Mutating a nanobody against an anti-sigma factor antagonist

The target, an anti-sigma factor antagonist from Steroidobacteraceae: MEPKDYTMDLDQKLSMGELRVDGEMTIYRANEVAQTLFASVRAHAGDVKLDLSEVSEFDTAGLQLVLMARRIVEANGHRLDLVRPSQCVAEVLDLCNVALTTDPTQAAA

The starting nanobody: QVQLVESGGGLVQAGGSLRLSCAASGFTLGGNFMYWYRQAPGKEREWVAAILFIGGFTEYADSVKGRFTISRDNAKNTVYLQMNSLKPEDTAVYYCYVFLDGEYWGQGTQVTVSA

This is the structural model for those sequences.
Amino acid sequence: MEPKDYTMDLDQKLSMGELRVDGEMTIYRANEVAQTLFASVRAHAGDVKLDLSEVSEFDTAGLQLVLMARRIVEANGHRLDLVRPSQCVAEVLDLCNVALTTDPTQAAA
Amino acid sequence: QVQLVESGGGLVQAGGSLRLSCAASGFTLGGNFMYWYRQAPGKEREWVAAILFIGGFTEYADSVKGRFTISRDNAKNTVYLQMNSLKPEDTAVYYCYVFLDGEYWGQGTQVTVSA
Repeated sequence: MEPKDYTMDLDQKLSMGELRVDGEMTIYRANEVAQTLFASVRAHAGDVKLDLSEVSEFDTAGLQLVLMARRIVEANGHRLDLVRPSQCVAEVLDLCNVALTTDPTQAAA
Repeated sequence: QVQLVESGGGLVQAGGSLRLSCAASGFTLGGNFMYWYRQAPGKEREWVAAILFIGGFTEYADSVKGRFTISRDNAKNTVYLQMNSLKPEDTAVYYCYVFLDGEYWGQGTQVTVSA
């Protein structure tokens, strides 16, 4: 049996604005991940740090899920930052030039 | 070449309905979201609705939830925005949008809702 030794629980993490996604973020799981991820970001009332350190597979559908989550948070007037991307996540973010943080002053279109 | 072409805007009275279309070409739709945004005069462009093309998962901004419905036609590579119970504050230029290797925007279609 493996005891959980957390200094804070899930409600406290949500209060601090940290969320984590584990496992595959791919086209095959896109609808399942969308349902859980977007419910989580909608439940939070502030800025979000999305921890991607435990994402084991990530494709362009995974990227789209992250970008949509960011838009949901931004629609509420807040920021979604990507933190600790795993190697597979980092590679896709780099290929698509997606920033870990949003800059509200990025070049106006 | 990526192209997004909006249509279906117009003038409508409050309480009325419009359906917008966005015809997409030049990219694979699968795991991509397609978005509707809108921009009212003097305001920032704001997200309205999104659909994940594979599986059809949808999300909406709170201000339109229950009144607007986003949908897709896979055969036509087209996304629709059905707008019901329109209000004067829905007046805006509506844009179709996708992120691929960068941002792609349509030219926009004007929706005007009169009191």

All structures and binding effects here were predicted by a model, and none is an experimental finding. Numbering is sequential along each chain.

The site was mostly helical, with a nonpolar patch formed by target Phe38, Leu65, Leu67, Met68 and Ile72, and polar partners in Asn31, Gln64, Arg42 and Arg71. Target loops supplied Ile27, Asn97 and Val98. Mutations were always in the binder, and each round began from the current lead, initially the starting nanobody.

Round 1 made N32D, I54R and F99Y. Asn32 had hydrogen-bonded to target Gln64, Ile54 had touched target Ile27 and Asn31, and Phe99 target Gln64, Leu67 and Val98. The predicted hold was looser. Tyr99 added hydrogen bonds to the target backbone, but positions 32 and 54 lost their bonds, perhaps outweighing that gain.

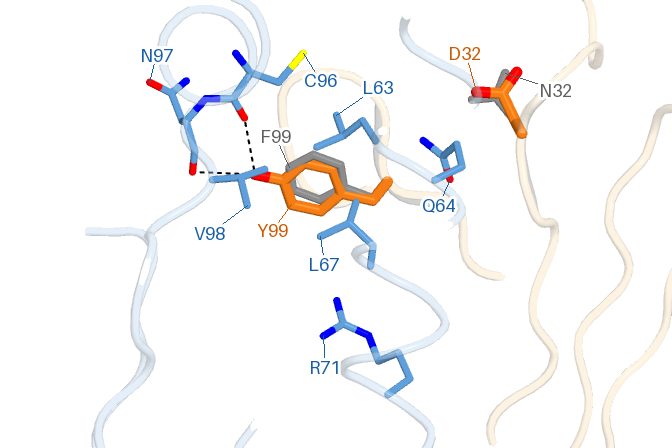
F99Y and N32D (old side chains gray, new orange) near target Gln64, Cys96 and Asn97 (blue). Dashes in these pictures mark polar contacts in a single prediction; the text follows the consensus of the predictions, so the two can differ.

Round 2 combined G31N, G55N and F57A. The glycines had only grazed the target, whereas Phe57 had rested on its Ala34, Gln35 and Phe38. The variant was predicted to bind about as strongly as the current lead, which stayed. Binder Asn31 met target Ile27 and Ala61, and Asn55 hydrogen-bonded to target Asn31, possibly offsetting the lost ring.

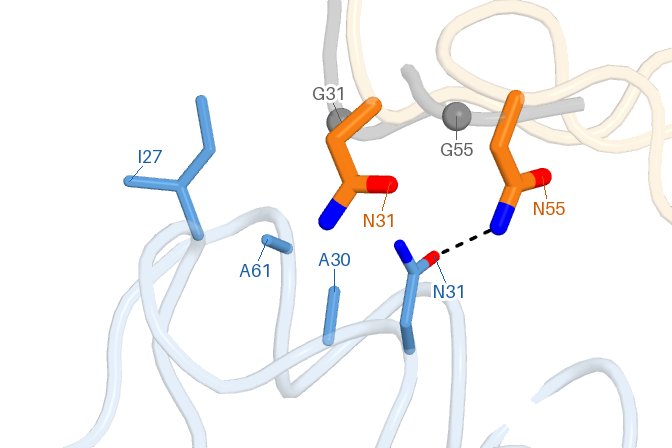
G31N and G55N near target Ile27, Asn31 and Ala61.

Round 3 tried N32Y, F57P and F99V, altering a partner of target Gln64 and the rings lying on target Phe38 and Val98. The computed call: far worse. Tyr32 touched target Thr60 and Gln64 without hydrogen bonding, Pro57 missed Phe38, and Val99 missed Val98. Reduced nonpolar coverage probably contributed.

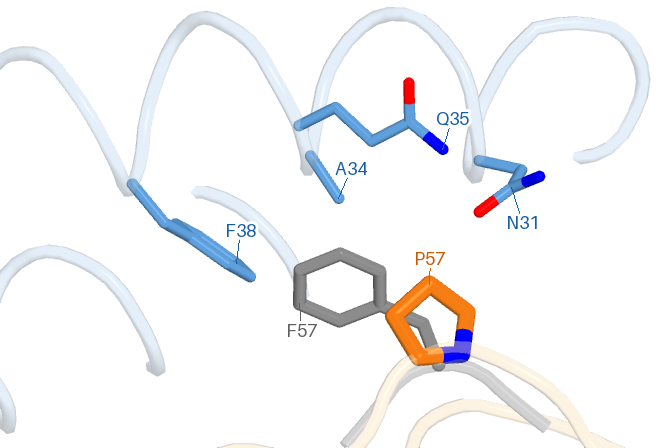
F57P near target Ala34 and Phe38.

Round 4 introduced F33L, I54T and G55H. Phe33 had sat among target Phe38, Gln64, Leu65 and Met68, with the other two beside target Asn31. The modelled hold was much looser. No reliable pose emerged, so losing the central ring was only a plausible cause.

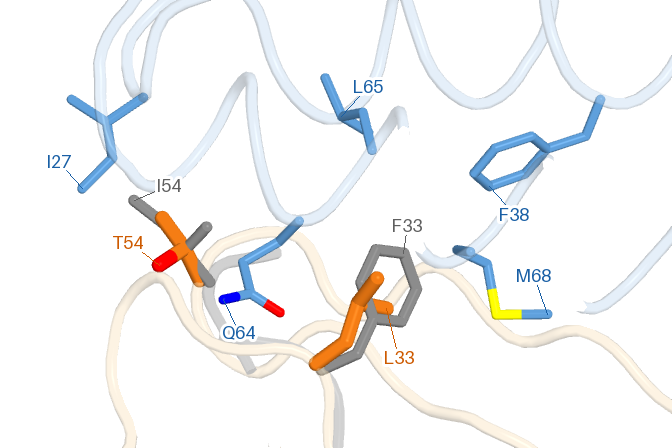
F33L and I54T, overlaid on the earlier pose, near target Ile27, Phe38 and Met68.

Round 5 made F33Y, F57E and F99M, replacing rings that had covered target Phe38, Leu65, Leu67 and Met68. The variant was predicted to bind far less strongly. It could not be placed confidently; a hydroxyl and a charge may have been costly to bury on this patch.

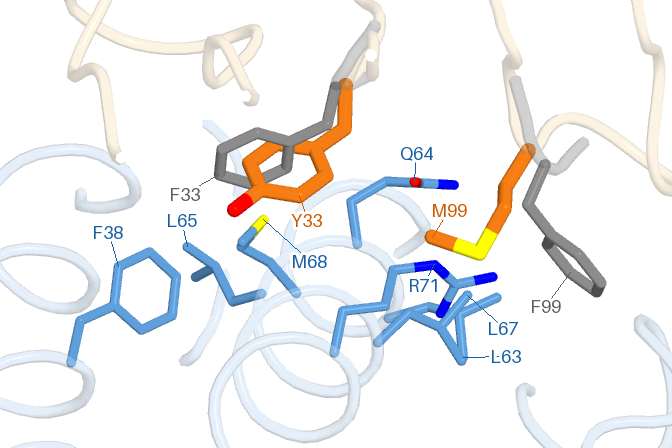
F99M and F33Y, overlaid on the earlier pose, near target Phe38, Leu67 and Met68.

Round 6 brought A50F, I54M and G56Q. Ala50 had touched target Met68, Ile54 had touched target Ile27, and Gly56 had brushed target Asn31. The model's call: far worse. The pose was uncertain, but a phenyl ring may not have fitted where a methyl group had.

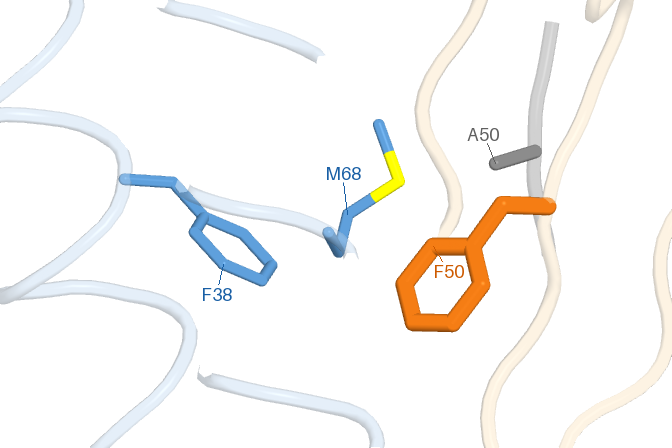
A50F near target Phe38 and Met68.

Round 7 paired L52Q with Y97Q. Leu52 had lain against target Ala30 and Asn31, and Tyr97 had packed against and hydrogen-bonded to target Arg71. The predicted hold was looser. Both glutamines merely skimmed those partners, suggesting that packing was lost with no polar bond in return.

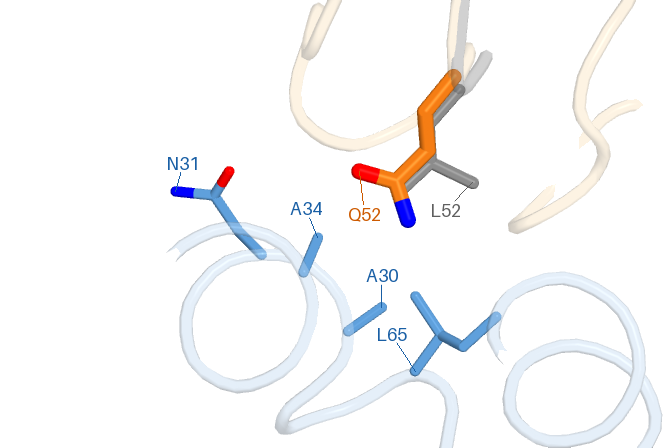
L52Q near target Ala30 and Asn31.

Round 8 tried I54V and Y97F, trimming the partners of target Ile27 and Arg71. The variant was expected to bind about as strongly as the current lead, and was not kept. Val54 lost Ile27, and Phe97 stayed against Arg71 without a hydrogen bond, so both lost contacts seemed dispensable.

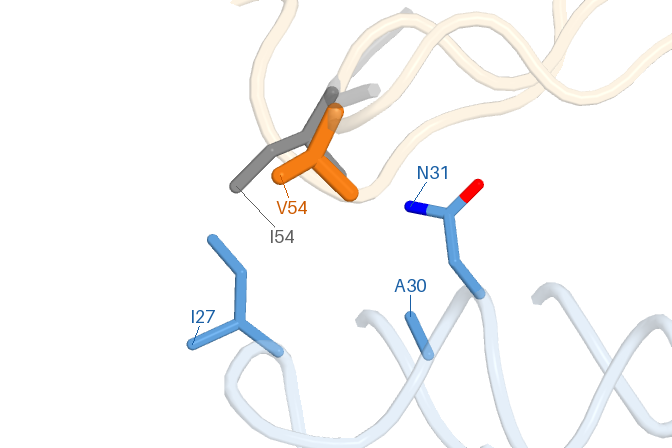
I54V near target Ile27 and Asn31.

Round 9 made N32M and F57D, where Asn32 had bonded to target Gln64 and Phe57 had covered target Ala34 and Phe38. The computed call: far worse. There was no dependable pose, though aspartate would be a poor match for those nonpolar side chains.

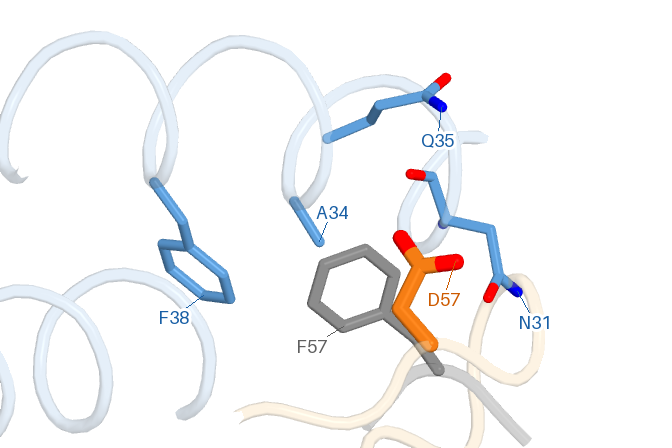
F57D, overlaid on the earlier pose, near target Ala34 and Phe38.

Round 10 combined N32E, Y97N and E103D. Asn32 and Tyr97 had bonded to target Gln64 and Arg71 respectively, while Glu103 had no steady partner. The predicted hold was tighter, and this became the current lead. Glu32 lay against Gln64, which gained a bond to the backbone of binder Phe33. Binder Asn97 hydrogen-bonded to Arg71, and Asp103 formed a salt bridge with it. That charge pairing plausibly helped, though it was not tested alone.

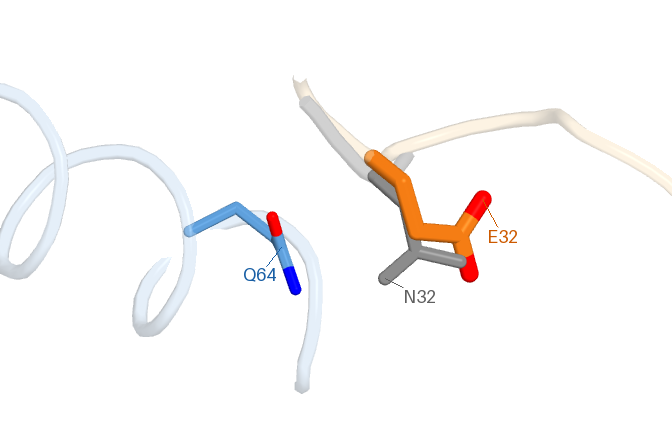
N32E beside target Gln64.

Round 11 introduced G31Y, Y35F and F57Y. Gly31 had grazed target Ile27 and Ala61, Tyr35 had touched target Met68 and bonded to Arg71, and Phe57 had covered target Ala34, Gln35 and Phe38. The variant was predicted to bind far less strongly. Tyr31 settled against Ile27 and Ala61, and the other rings kept their packing, but Phe35 could not bond to Arg71. That loss, or bulk at position 31, may have been responsible.

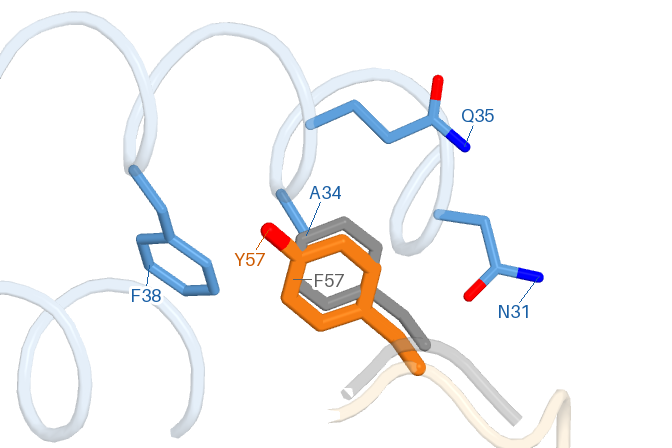
F57Y near target Ala34, Gln35 and Phe38.

Round 12 paired G55L with F99Y. Gly55 had brushed target Asn31, and Phe99 had rested on target Leu67 and Val98. The model's call: better, and both were carried forward. Leu55 made only glancing contact. Tyr99 kept the packing and hydrogen-bonded to the backbone of target Cys96 and Asn97, while the backbone of binder Asp101 also bonded to that asparagine. Anchoring this loop probably helped, a benefit perhaps masked in round 1.

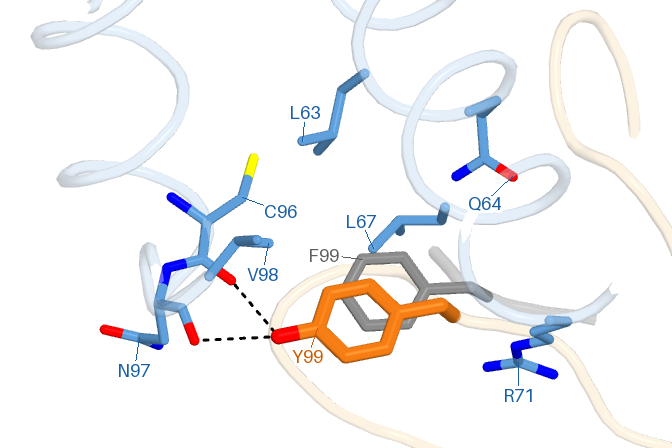
F99Y near target Cys96, Asn97 and Val98.

Round 13 made F33Q and Y99I, replacing the ring beside target Leu65 and Met68 and the one bonded to target Cys96 and Asn97. The computed hold was much looser. No trustworthy pose resulted, but glutamine would offer less nonpolar surface, and isoleucine lacks a hydroxyl.

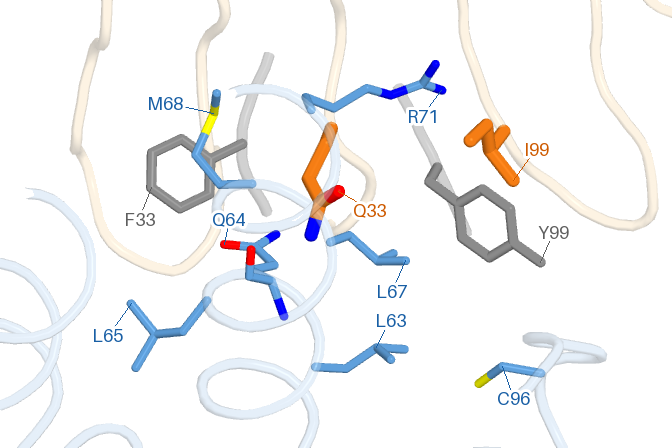
Y99I and F33Q near target Leu65, Met68 and Cys96.

Round 14 tried A50T and Y99H. Ala50 had touched target Met68, and Tyr99 had bridged target Leu67 and the nearby loop. The variant was predicted to bind far less strongly. Thr50 still met Met68, and His99 lost only the bond to target Asn97. These contacts did not explain so large a drop.

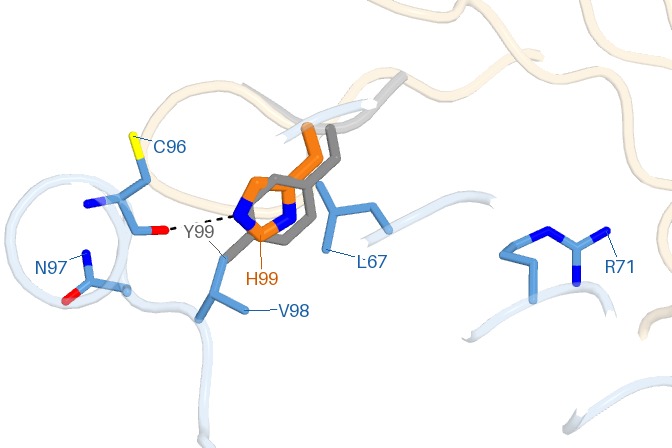
Y99H near target Leu67, Cys96 and Asn97.

Round 15 combined G31N, F53W and F57Y. Gly31 had grazed target Ala61 and Gln64, Phe53 had no steady contact, and Phe57 had covered target Ala34 and Phe38. The computed call: better, and all three joined the current lead. Binder Asn31 packed against target Ile27 and Ala61 and hydrogen-bonded to Thr60. Trp53 found no steady partner and Tyr57 kept the same ones, making position 31 the likeliest, though unproven, contributor.

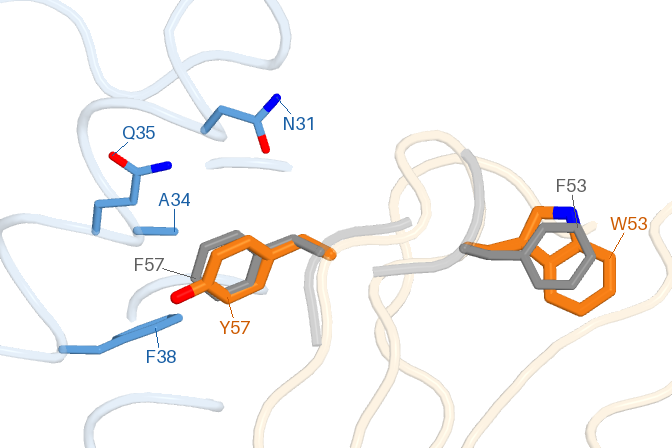
F57Y and F53W with target Ala34 and Phe38.

Round 16 brought Y57R, L100N and G102N. Tyr57 had lain on target Ala34 and Phe38, while the others had brushed target Cys96. The predicted hold was much looser. Arg57 kept only Ala34, neither asparagine made steady contact, and the pose shifted. The shift may have caused the accompanying loss of bonds to target Asn97 and a salt bridge to target Arg42.

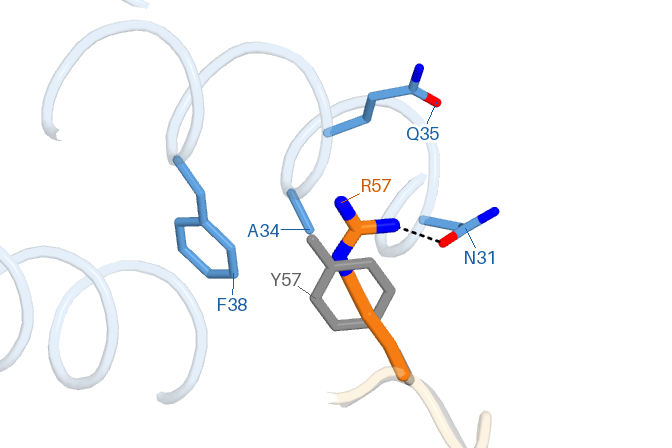
Y57R near target Ala34 and Phe38.

Round 17 made L55K, Y57L and Y99D, at residues touching target Ile27, Phe38 and Val98 respectively. The variant was expected to bind far less strongly. Lys55 kept Ile27, but Leu57 lost Phe38. Asp99 gained a salt bridge to target Arg71 while releasing the loop, so the extra charge pair apparently could not repay the losses.

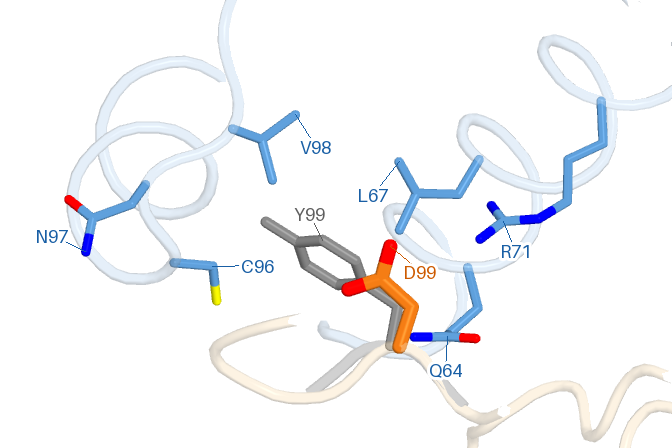
Y99D near target Arg71, Asn97 and Val98.

Round 18 tried A50L, L55Q and Y57S, at residues touching target Met68, Ile27 and Phe38 respectively. The model's call: far worse. With no reliable pose, crowding at position 50 and the missing ring at 57 remained conjectures.

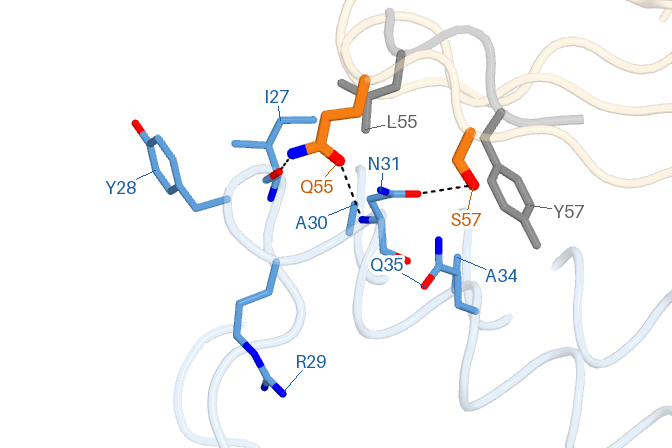
L55Q and Y57S near target Ile27, Asn31 and Ala34.

The best design came from round 15. It carried G31N, N32E, F53W, G55L, F57Y, Y97N, F99Y and E103D, and was predicted, with a confident interface, to bind far better than the start.

Its sequence: QVQLVESGGGLVQAGGSLRLSCAASGFTLGNEFMYWYRQAPGKEREWVAAILWILGYTEYADSVKGRFTISRDNAKNTVYLQMNSLKPEDTAVYYCNVYLDGDYWGQGTQVTVSA

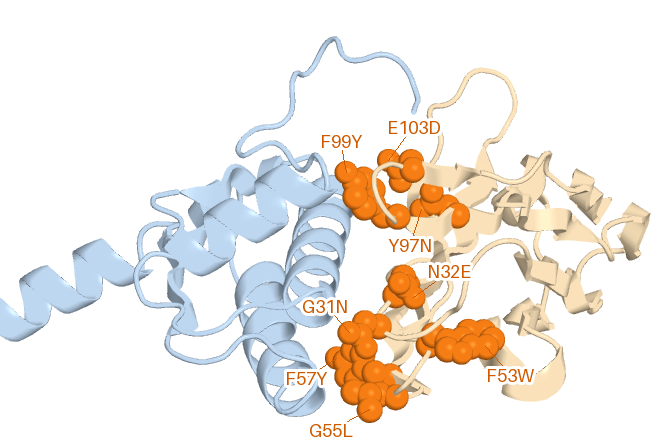
The final complex, with the target pale blue, the binder pale orange and the mutated side chains as orange spheres.

The predictions favored a nonpolar center with polar anchors around it. In the binder, that meant phenylalanine at 33 against target Phe38, Leu65 and Met68, supported by Tyr35, Trp47 and a small Ala50, with phenylalanine or tyrosine at 57. Tyrosine at 99 combined packing with bonds to the target backbone, and asparagine at 31 reached target Thr60. Acidic residues suited the target's arginines: binder Glu59 and Asp62 at Arg42, and binder Asp103 at Arg71, aided by hydrogen bonds from binder Tyr37 and Asn97.

The predictions disfavored every variant that replaced binder Phe33, enlarged Ala50, put a charge at 57, or had anything but phenylalanine or tyrosine at 99. Because mutations always came in groups, each of these preferences remained an inference.